Biochemist: This site on a bacterial DUF3791 domain-containing protein mixes hydrophobic patches, exposed loop backbone and acidic side chains, and one antibody Fv has to suit them all.

The target is: MNANPILLQKKYARVIEAFAQKAGLTLDNALDYFYHSEVYRLVREGVSDMHCMSDAYLADELMEEYQNG

The starting Fv, numbered sequentially along each chain, is: VH: QVQLQQSGPELVRPGASVKISCKASGYDITDDAVNWVKQRPGQGLEWIGWIYEGLGDIKYNEKFKGKATLTVDKSSSTAFMQLSSLTSEDSAVYFCATKLGGSLAYWGQGTTVTVSS VL: DIVMTQAAFSNPVTLGTSASISCRSSKSFSSSLSLRFFYWYLQRPGQSPQLLIYRASERASGVPDRFSGSGSGTDFALRISRVEAEDVGVYYCGQNLVSPYTFGTGTKLELK

Backbone model:
Amino acid sequence: MNANPILLQKKYARVIEAFAQKAGLTLDNALDYFYHSEVYRLVREGVSDMHCMSDAYLADELMEEYQNG
Amino acid sequence: QVQLQQSGPELVRPGASVKISCKASGYDITDDAVNWVKQRPGQGLEWIGWIYEGLGDIKYNEKFKGKATLTVDKSSSTAFMQLSSLTSEDSAVYFCATKLGGSLAYWGQGTTVTVSS
Amino acid sequence: DIVMTQAAFSNPVTLGTSASISCRSSKSFSSSLSLRFFYWYLQRPGQSPQLLIYRASERASGVPDRFSGSGSGTDFALRISRVEAEDVGVYYCGQNLVSPYTFGTGTKLELK
């Protein structure tokens, strides 16, 4: 991963916001959930270049994890 | 509705360069990586690389470094692939495709490049 | 690089019967994580590839339920029940777990 770190942090914020809206969570709870999620771990570790997937895709993956977990 | 519309067929001479376009509609082209795939006549699929303008990131298959150059023009919502120093080995159909849905679910129609002397 | 090998041709099938297409991978996809990034595609004559199966076994939107994917580790299969004329084409397995992303060698489905 050679992504711009500022742009990457902004991407995470957009994903967290989209997830919060889908799940009916506060931003604080959605942020806490995201940074402890498997989705975040996979993105951070560069699995499947997941950082390159859309904000909507990542929010949906996070929602699926949330519903199953 | 996500669509990828590619430029038309190209007939080019050995040693020249060609630039193929892939116009995205139905989404913001900076939202995910645009992938490029090569298919030689009667053969399988070979991944060339991706460009993700939204994070300023690019990745190439090592086999295509120096052959392919990927760019995006945000203002026209268009991804480009330039192929340089063309040989008969470069005669193929080239596809653009997105990881918008996590997989290569949305593909352009393909652009045929024919390299002939 | 992950190499995925398929037979070039399926056994020819009669319309309305079942077909099975195999894919063997040089890397094991045995974890739930790695299976998420295993796919099947159909390329009909003169067309671009179409995603059929993702996560090794899940059908993409609009794909009929007669298509099913299975397998883990190094051996994967795509099963097509009640084969129709529109199913003719070349089937590719694919992975984007690691770069370079790779596709199987392709299997052409033939009708008798």

Structural biologist: Every structure and outcome here is computed, not measured.

Biochemist: VH Leu55 nestles against target Ala3, Leu7, Leu8, Lys11 and His51, while VL Leu97 grazes target Val47 and Ser48. Does changing VH leucine 55 to lysine and VL leucine 97 to phenylalanine weaken binding?

Structural biologist: Yes, predicted binding falls sharply. VL Phe97 gains a backbone hydrogen bond with target Ser48, but VH Lys55 finds no stable partner. A positive charge probably suits neither the hydrophobic patch nor target Lys11. The start remains our reference, the best design so far.

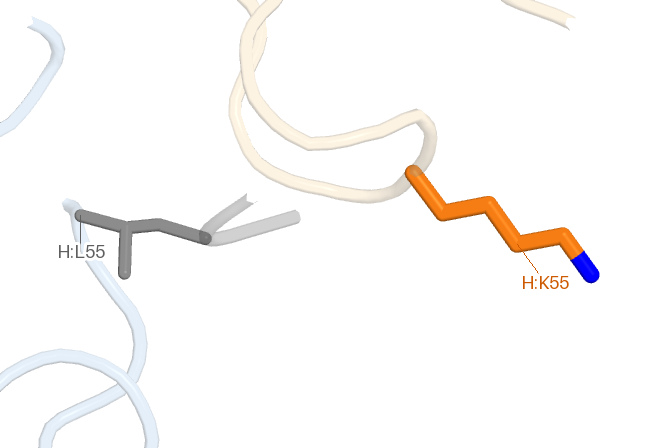
VH leucine 55 to lysine, with the old side chain (gray) overlaid on the new (orange); target residues, otherwise blue, are too distant to appear. In every panel, a dashed line is a polar contact in that particular model; the description keeps to bonds found in a majority of the models.

Biochemist: VH Lys99 touches target Met53 and hydrogen-bonds to Ser48's backbone, and VL Arg36 salt-bridges target Glu61. Take VH lysine 99 to tyrosine and VL arginine 36 to histidine, plus, at noncontacting positions, VL phenylalanine 29 to leucine and serine 31 to aspartate. Is that an upgrade?

Structural biologist: No, more of a predicted sidegrade, so the reference stays. VH Tyr99 still touches target Met53. The hydrogen bond and salt bridge disappear, suggesting neither is essential.

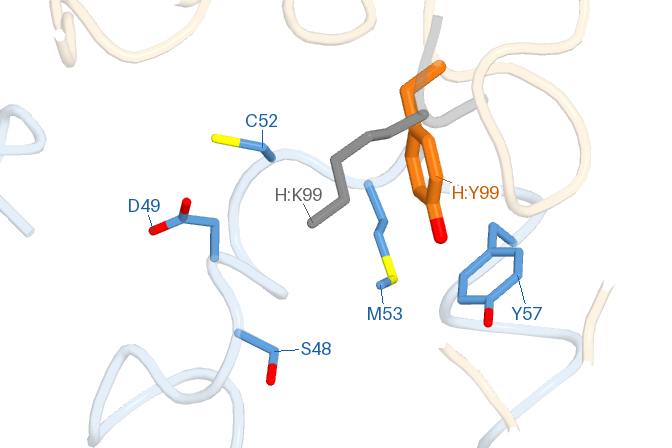
VH lysine 99 to tyrosine, with target Ser48, Cys52 and Met53.

Biochemist: VH Tyr52 hydrogen-bonds to target Lys11, VL Tyr101 does so to target Asp49, and VH Gly102 skims target Met53 and Tyr57. With VH tyrosine 52 to lysine, lysine 99 to arginine and glycine 102 to phenylalanine, plus VL tyrosine 101 to lysine, does the mutant retain less affinity?

Structural biologist: Yes, it is predicted to retain less. VH Phe102 reaches target Tyr57, but VL Lys101 loses target Asp49, and VH Lys52 sits near target Lys11. Repulsion and lost hydrogen bonds may outweigh the added packing.

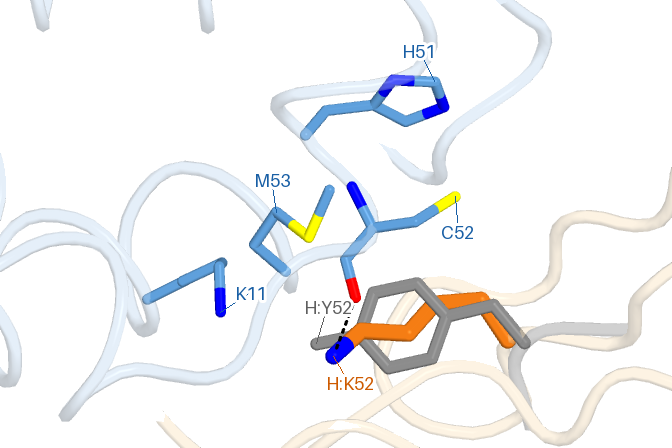
VH tyrosine 52 to lysine, with target Lys11, His51 and Cys52.

Biochemist: VH Asp32 contacts target Met53 and Ser54, VH Gly101 grazes target Tyr57, and VL Phe37 rests on target Ser48 and Met50. Do VH aspartate 32 to glutamine and glycine 101 to histidine, with VL phenylalanine 37 to histidine and leucine 97 to tyrosine, weaken binding?

Structural biologist: No, they strengthen predicted binding, making this the reference. VL Tyr97's backbone hydrogen-bonds to target Ser48, and VL Tyr101 adds packing against target Asp49. Yet VH Lys99 and VL Asn96 lose their bonds to that serine, so the contacts leave the gain unexplained.

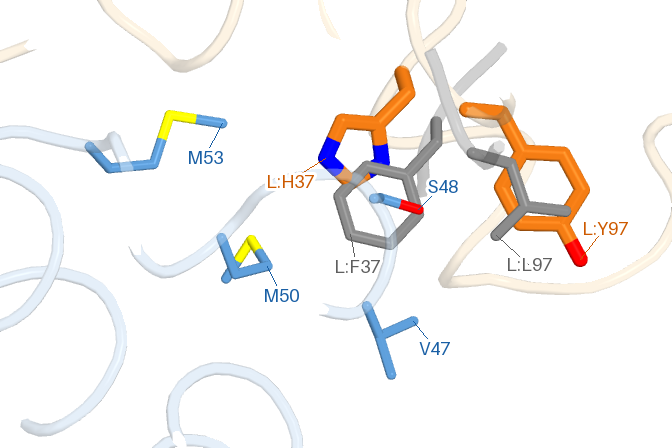
VL phenylalanine 37 to histidine and leucine 97 to tyrosine, with target Val47, Ser48 and Met50.

Biochemist: VH Asp31 now touches target Ser54, near target Asp55, and VL His37 touches target Ser48. Are VH aspartate 31 to serine, leucine 55 to isoleucine and glycine 102 to valine, with VL histidine 37 to tyrosine, an upgrade?

Structural biologist: No, a large predicted downgrade. VH Ser31 makes only glancing contact and VH Ile55 loses target His51, while the other edits add packing. These modest shifts don't explain so large a drop.

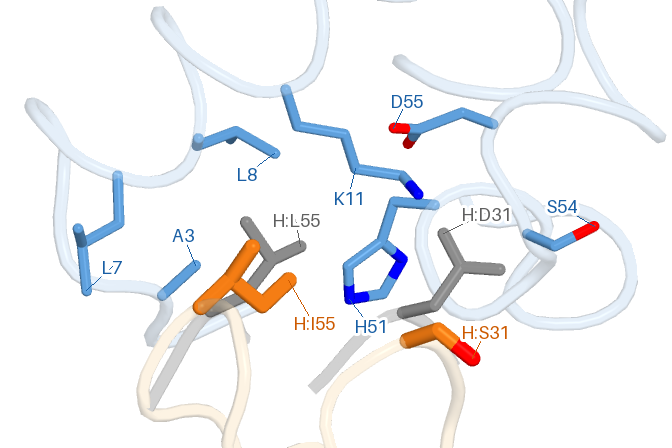
VH leucine 55 to isoleucine and aspartate 31 to serine, with target Leu7, His51 and Ser54.

Biochemist: Besides bonding to target Lys11, VH Tyr52 leans on target His51 and Cys52. Do VH tyrosine 52 to aspartate and glycine 102 to serine leave less affinity?

Structural biologist: No, computed affinity is about the same, and the reference stands. VH Asp52 keeps only target Cys52, while VH Ser102 meets target Met53 and Tyr57. Either the ring is dispensable or the serine compensates.

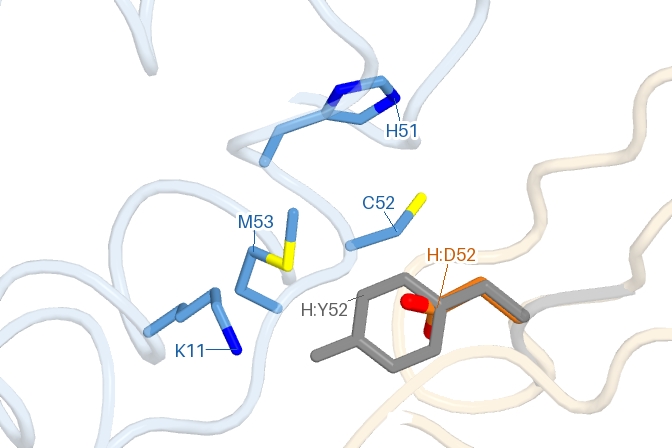
VH tyrosine 52 to aspartate, with target Lys11, His51 and Cys52.

Biochemist: VH Asp57 hydrogen-bonds to target His51 and Asn2's backbone. Do VH tyrosine 52 to valine, aspartate 57 to asparagine and glycine 102 to lysine, with VL arginine 36 to asparagine, weaken binding?

Structural biologist: Yes, severely in the prediction, and no reliable binding arrangement emerges. Asparagine is a weaker hydrogen-bond acceptor than aspartate, which might contribute.

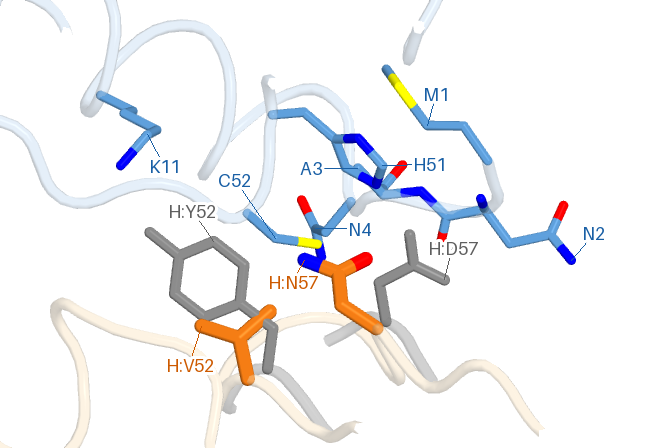
VH aspartate 57 to asparagine and tyrosine 52 to valine, overlaid on the reference pose beside target Asn2, Lys11 and His51.

Biochemist: VH Gly54 just brushes target Leu7. Is VH glycine 54 to tyrosine, with VH aspartate 31 to leucine, an upgrade?

Structural biologist: No, a steep modelled downgrade. VH Tyr54 hydrogen-bonds to target Arg14 and Leu7's backbone, but VH Leu31 scarcely reaches target Ser54, and VH Ala33 loses its backbone bond with target Cys52. Replacing glycine may distort the loop and unseat its neighbours.

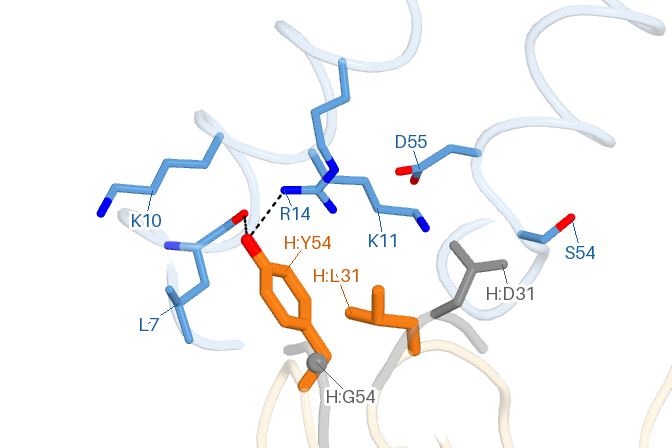
VH glycine 54 to tyrosine and aspartate 31 to leucine, with target Leu7, Arg14 and Ser54.

Biochemist: VL Arg55 salt-bridges target Glu61 and Glu64. With VH tyrosine 52 to arginine and glycine 54 to asparagine, plus VL arginine 36 to serine and arginine 55 to glutamate, does the mutant retain less affinity?

Structural biologist: Yes, far less is predicted, and its placement is uncertain. Plausibly, the new glutamate repels the target's acidic helix and the new arginine repels target Lys11.

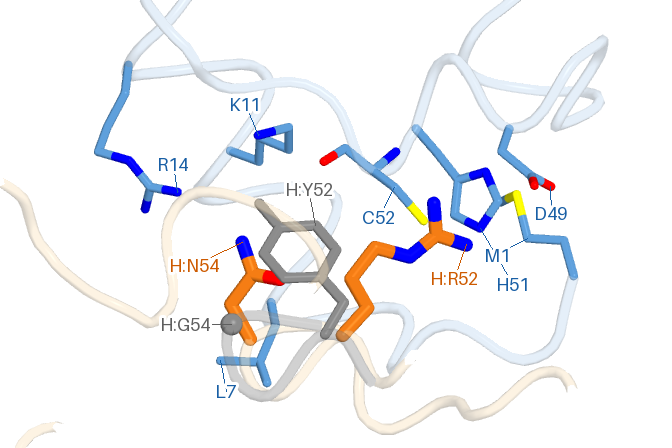
VH tyrosine 52 to arginine and glycine 54 to asparagine, overlaid on the reference pose beside target Leu7, Lys11 and Arg14.

Biochemist: VL Asn96 lightly touches target Ser48 and Met53, beside VL Tyr97's backbone bond. Do VL asparagine 96 to valine and tyrosine 97 to glycine weaken binding?

Structural biologist: Yes, they are expected to. The backbone bond survives, so contacts explain little. Glycine may make the loop too flexible.

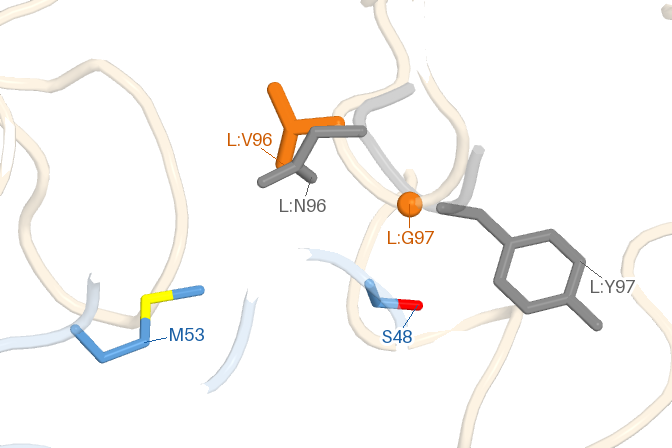
VL tyrosine 97 to glycine and asparagine 96 to valine, with target Ser48 and Met53.

Biochemist: VH Leu55 still covers its hydrophobic patch, and VH Gly56 skims target Asn2 and Leu7. Are VH leucine 55 to alanine and glycine 56 to aspartate an upgrade?

Structural biologist: Yes, a predicted upgrade and the new reference. VH Ala55 keeps leucine's backbone bond with target Asn4 and its contact with target Leu8, while VH Asp56 lies against target Leu7. Backbone pairing may matter more here than hydrophobic bulk.

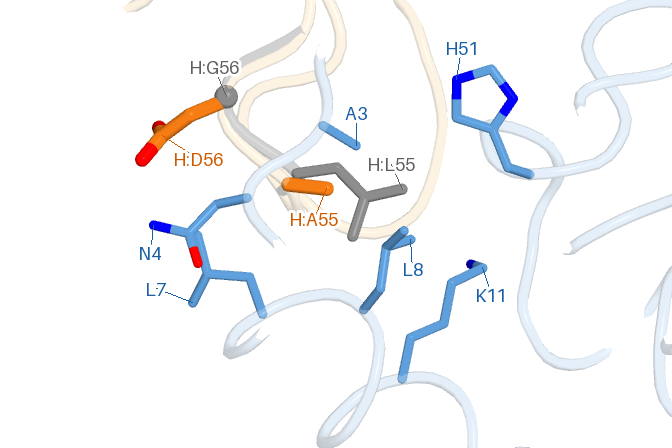
VH leucine 55 to alanine and glycine 56 to aspartate, with target Asn4, Leu7 and Leu8.

Biochemist: VL Tyr97 and Tyr101 hold target Ser48 and Asp49. Do VL tyrosine 97 to lysine and tyrosine 101 to arginine, with VH tyrosine 52 to alanine and glycine 54 to glutamine, leave less affinity?

Structural biologist: Yes, much less computed affinity, with no trustworthy complex. Removing several rings around the target loop may spoil the fit, though no single edit can be blamed.

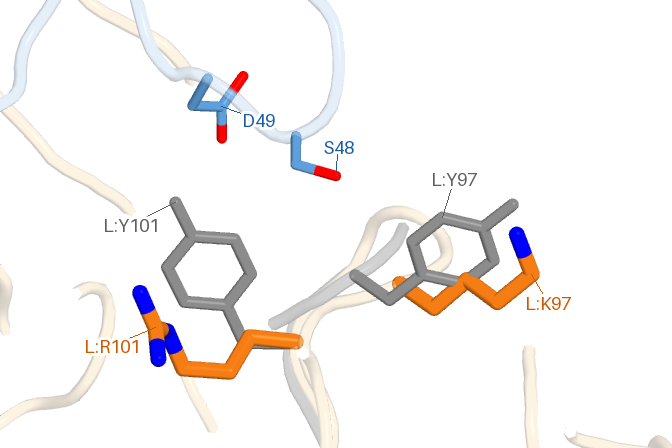
VL tyrosine 101 to arginine and tyrosine 97 to lysine, overlaid on the reference pose beside target Ser48 and Asp49.

Biochemist: VL Arg36 now pairs with target Glu61 and Glu64. Do VL arginine 36 to asparagine and tyrosine 101 to histidine, with VH tyrosine 52 to valine and aspartate 57 to asparagine, weaken binding?

Structural biologist: Yes, modelled binding drops greatly, leaving no dependable structure. Each replaced residue makes polar contacts in the reference, so the losses may add up.

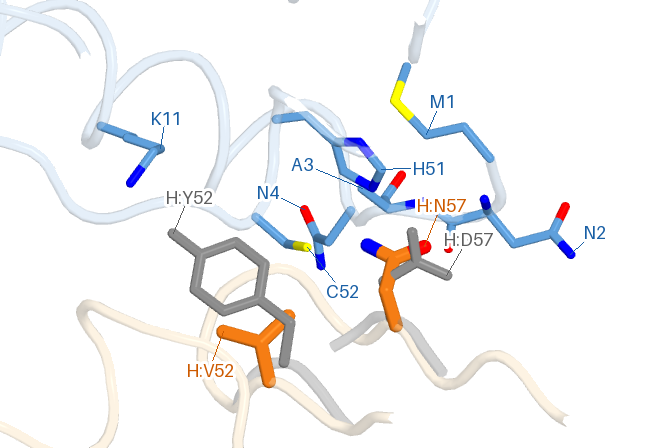
VH aspartate 57 to asparagine and tyrosine 52 to valine, overlaid on the reference pose beside target Asn2, Lys11 and His51.

Biochemist: VH Asp31 and Gln32 touch target Ser54, and VH Lys59 salt-bridges target Asp49. Are VH aspartate 31 to threonine, glutamine 32 to arginine, tyrosine 52 to aspartate and lysine 59 to glycine an upgrade?

Structural biologist: No, a major predicted downgrade, without a credible pose. VH Asp52 is tolerated in an earlier mutant, so suspicion falls on the other edits, perhaps removal of the salt bridge.

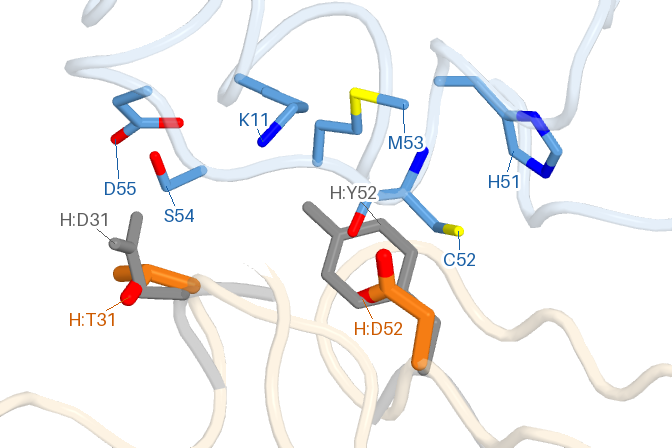
VH tyrosine 52 to aspartate and aspartate 31 to threonine, overlaid on the reference pose beside target Lys11, Cys52 and Ser54.

Biochemist: VH Lys99 touches target Met53, while VL Phe29 and Leu35 lack stable contacts. With VH lysine 99 to tyrosine, plus VL phenylalanine 29 to leucine, leucine 35 to lysine and arginine 36 to asparagine, does the mutant retain less affinity?

Structural biologist: No, it is predicted to hold more and becomes the reference. VL Lys35 takes over VL Arg36's salt bridges to target Glu61 and Glu64, VL Ser32 gains hydrogen bonds to target Glu38 and Arg41, and VH Tyr99 covers target Cys52 and Met53. VH Tyr99 and VL Leu29 also appear in an earlier sidegrade, hinting that the relocated charge helps, though no mutant isolates it.

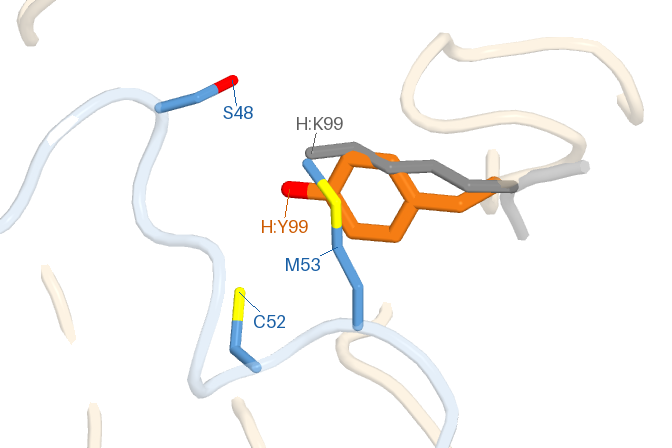
VH lysine 99 to tyrosine, with target Ser48, Cys52 and Met53.

Biochemist: Which design is best overall?

Structural biologist: That one, predicted to bind far better than the start: VH: QVQLQQSGPELVRPGASVKISCKASGYDITDQAVNWVKQRPGQGLEWIGWIYEGADDIKYNEKFKGKATLTVDKSSSTAFMQLSSLTSEDSAVYFCATYLHGSLAYWGQGTTVTVSS VL: DIVMTQAAFSNPVTLGTSASISCRSSKSLSSSLSKNHFYWYLQRPGQSPQLLIYRASERASGVPDRFSGSGSGTDFALRISRVEAEDVGVYYCGQNYVSPYTFGTGTKLELK

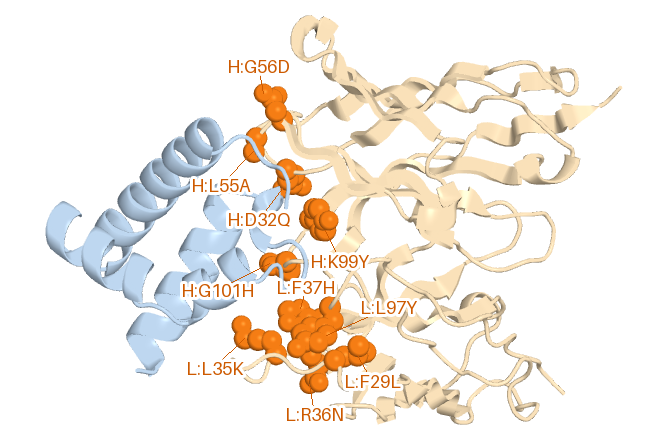
The final complex, with the target pale blue, the binder pale orange and side chains differing from the start as orange spheres.

Biochemist: What does this target want from a binder?

Structural biologist: The predictions favor aromatic and polar groups around the target loop from Ser48 to Ser54. VH Trp50, Tyr52 and Tyr99 surround target Cys52. Target Asp49 takes hydrogen bonds from VH Trp50 and VL Tyr101, and a salt bridge from VH Lys59. The backbones of VH Ala33, VL Asn96 and VL Tyr97 also grip this loop.

Near the target's N-terminus, they favor a small VH Ala55 together with VH Asp56, and a hydrogen-bonding VH Asp57. Target Glu61 and Glu64 call for positive partners, here VL Lys35 and Arg55, while polar VL Ser32 and hydrophobic VL Leu33 meet the helix around target Glu38.

They disfavor positive charge at VH 52 or 55, negative charge at VL 55, and replacing VH Asp31, Gly54 or Asp57, or VL Tyr101. Those warnings all rest on combined edits, so each remains an inference.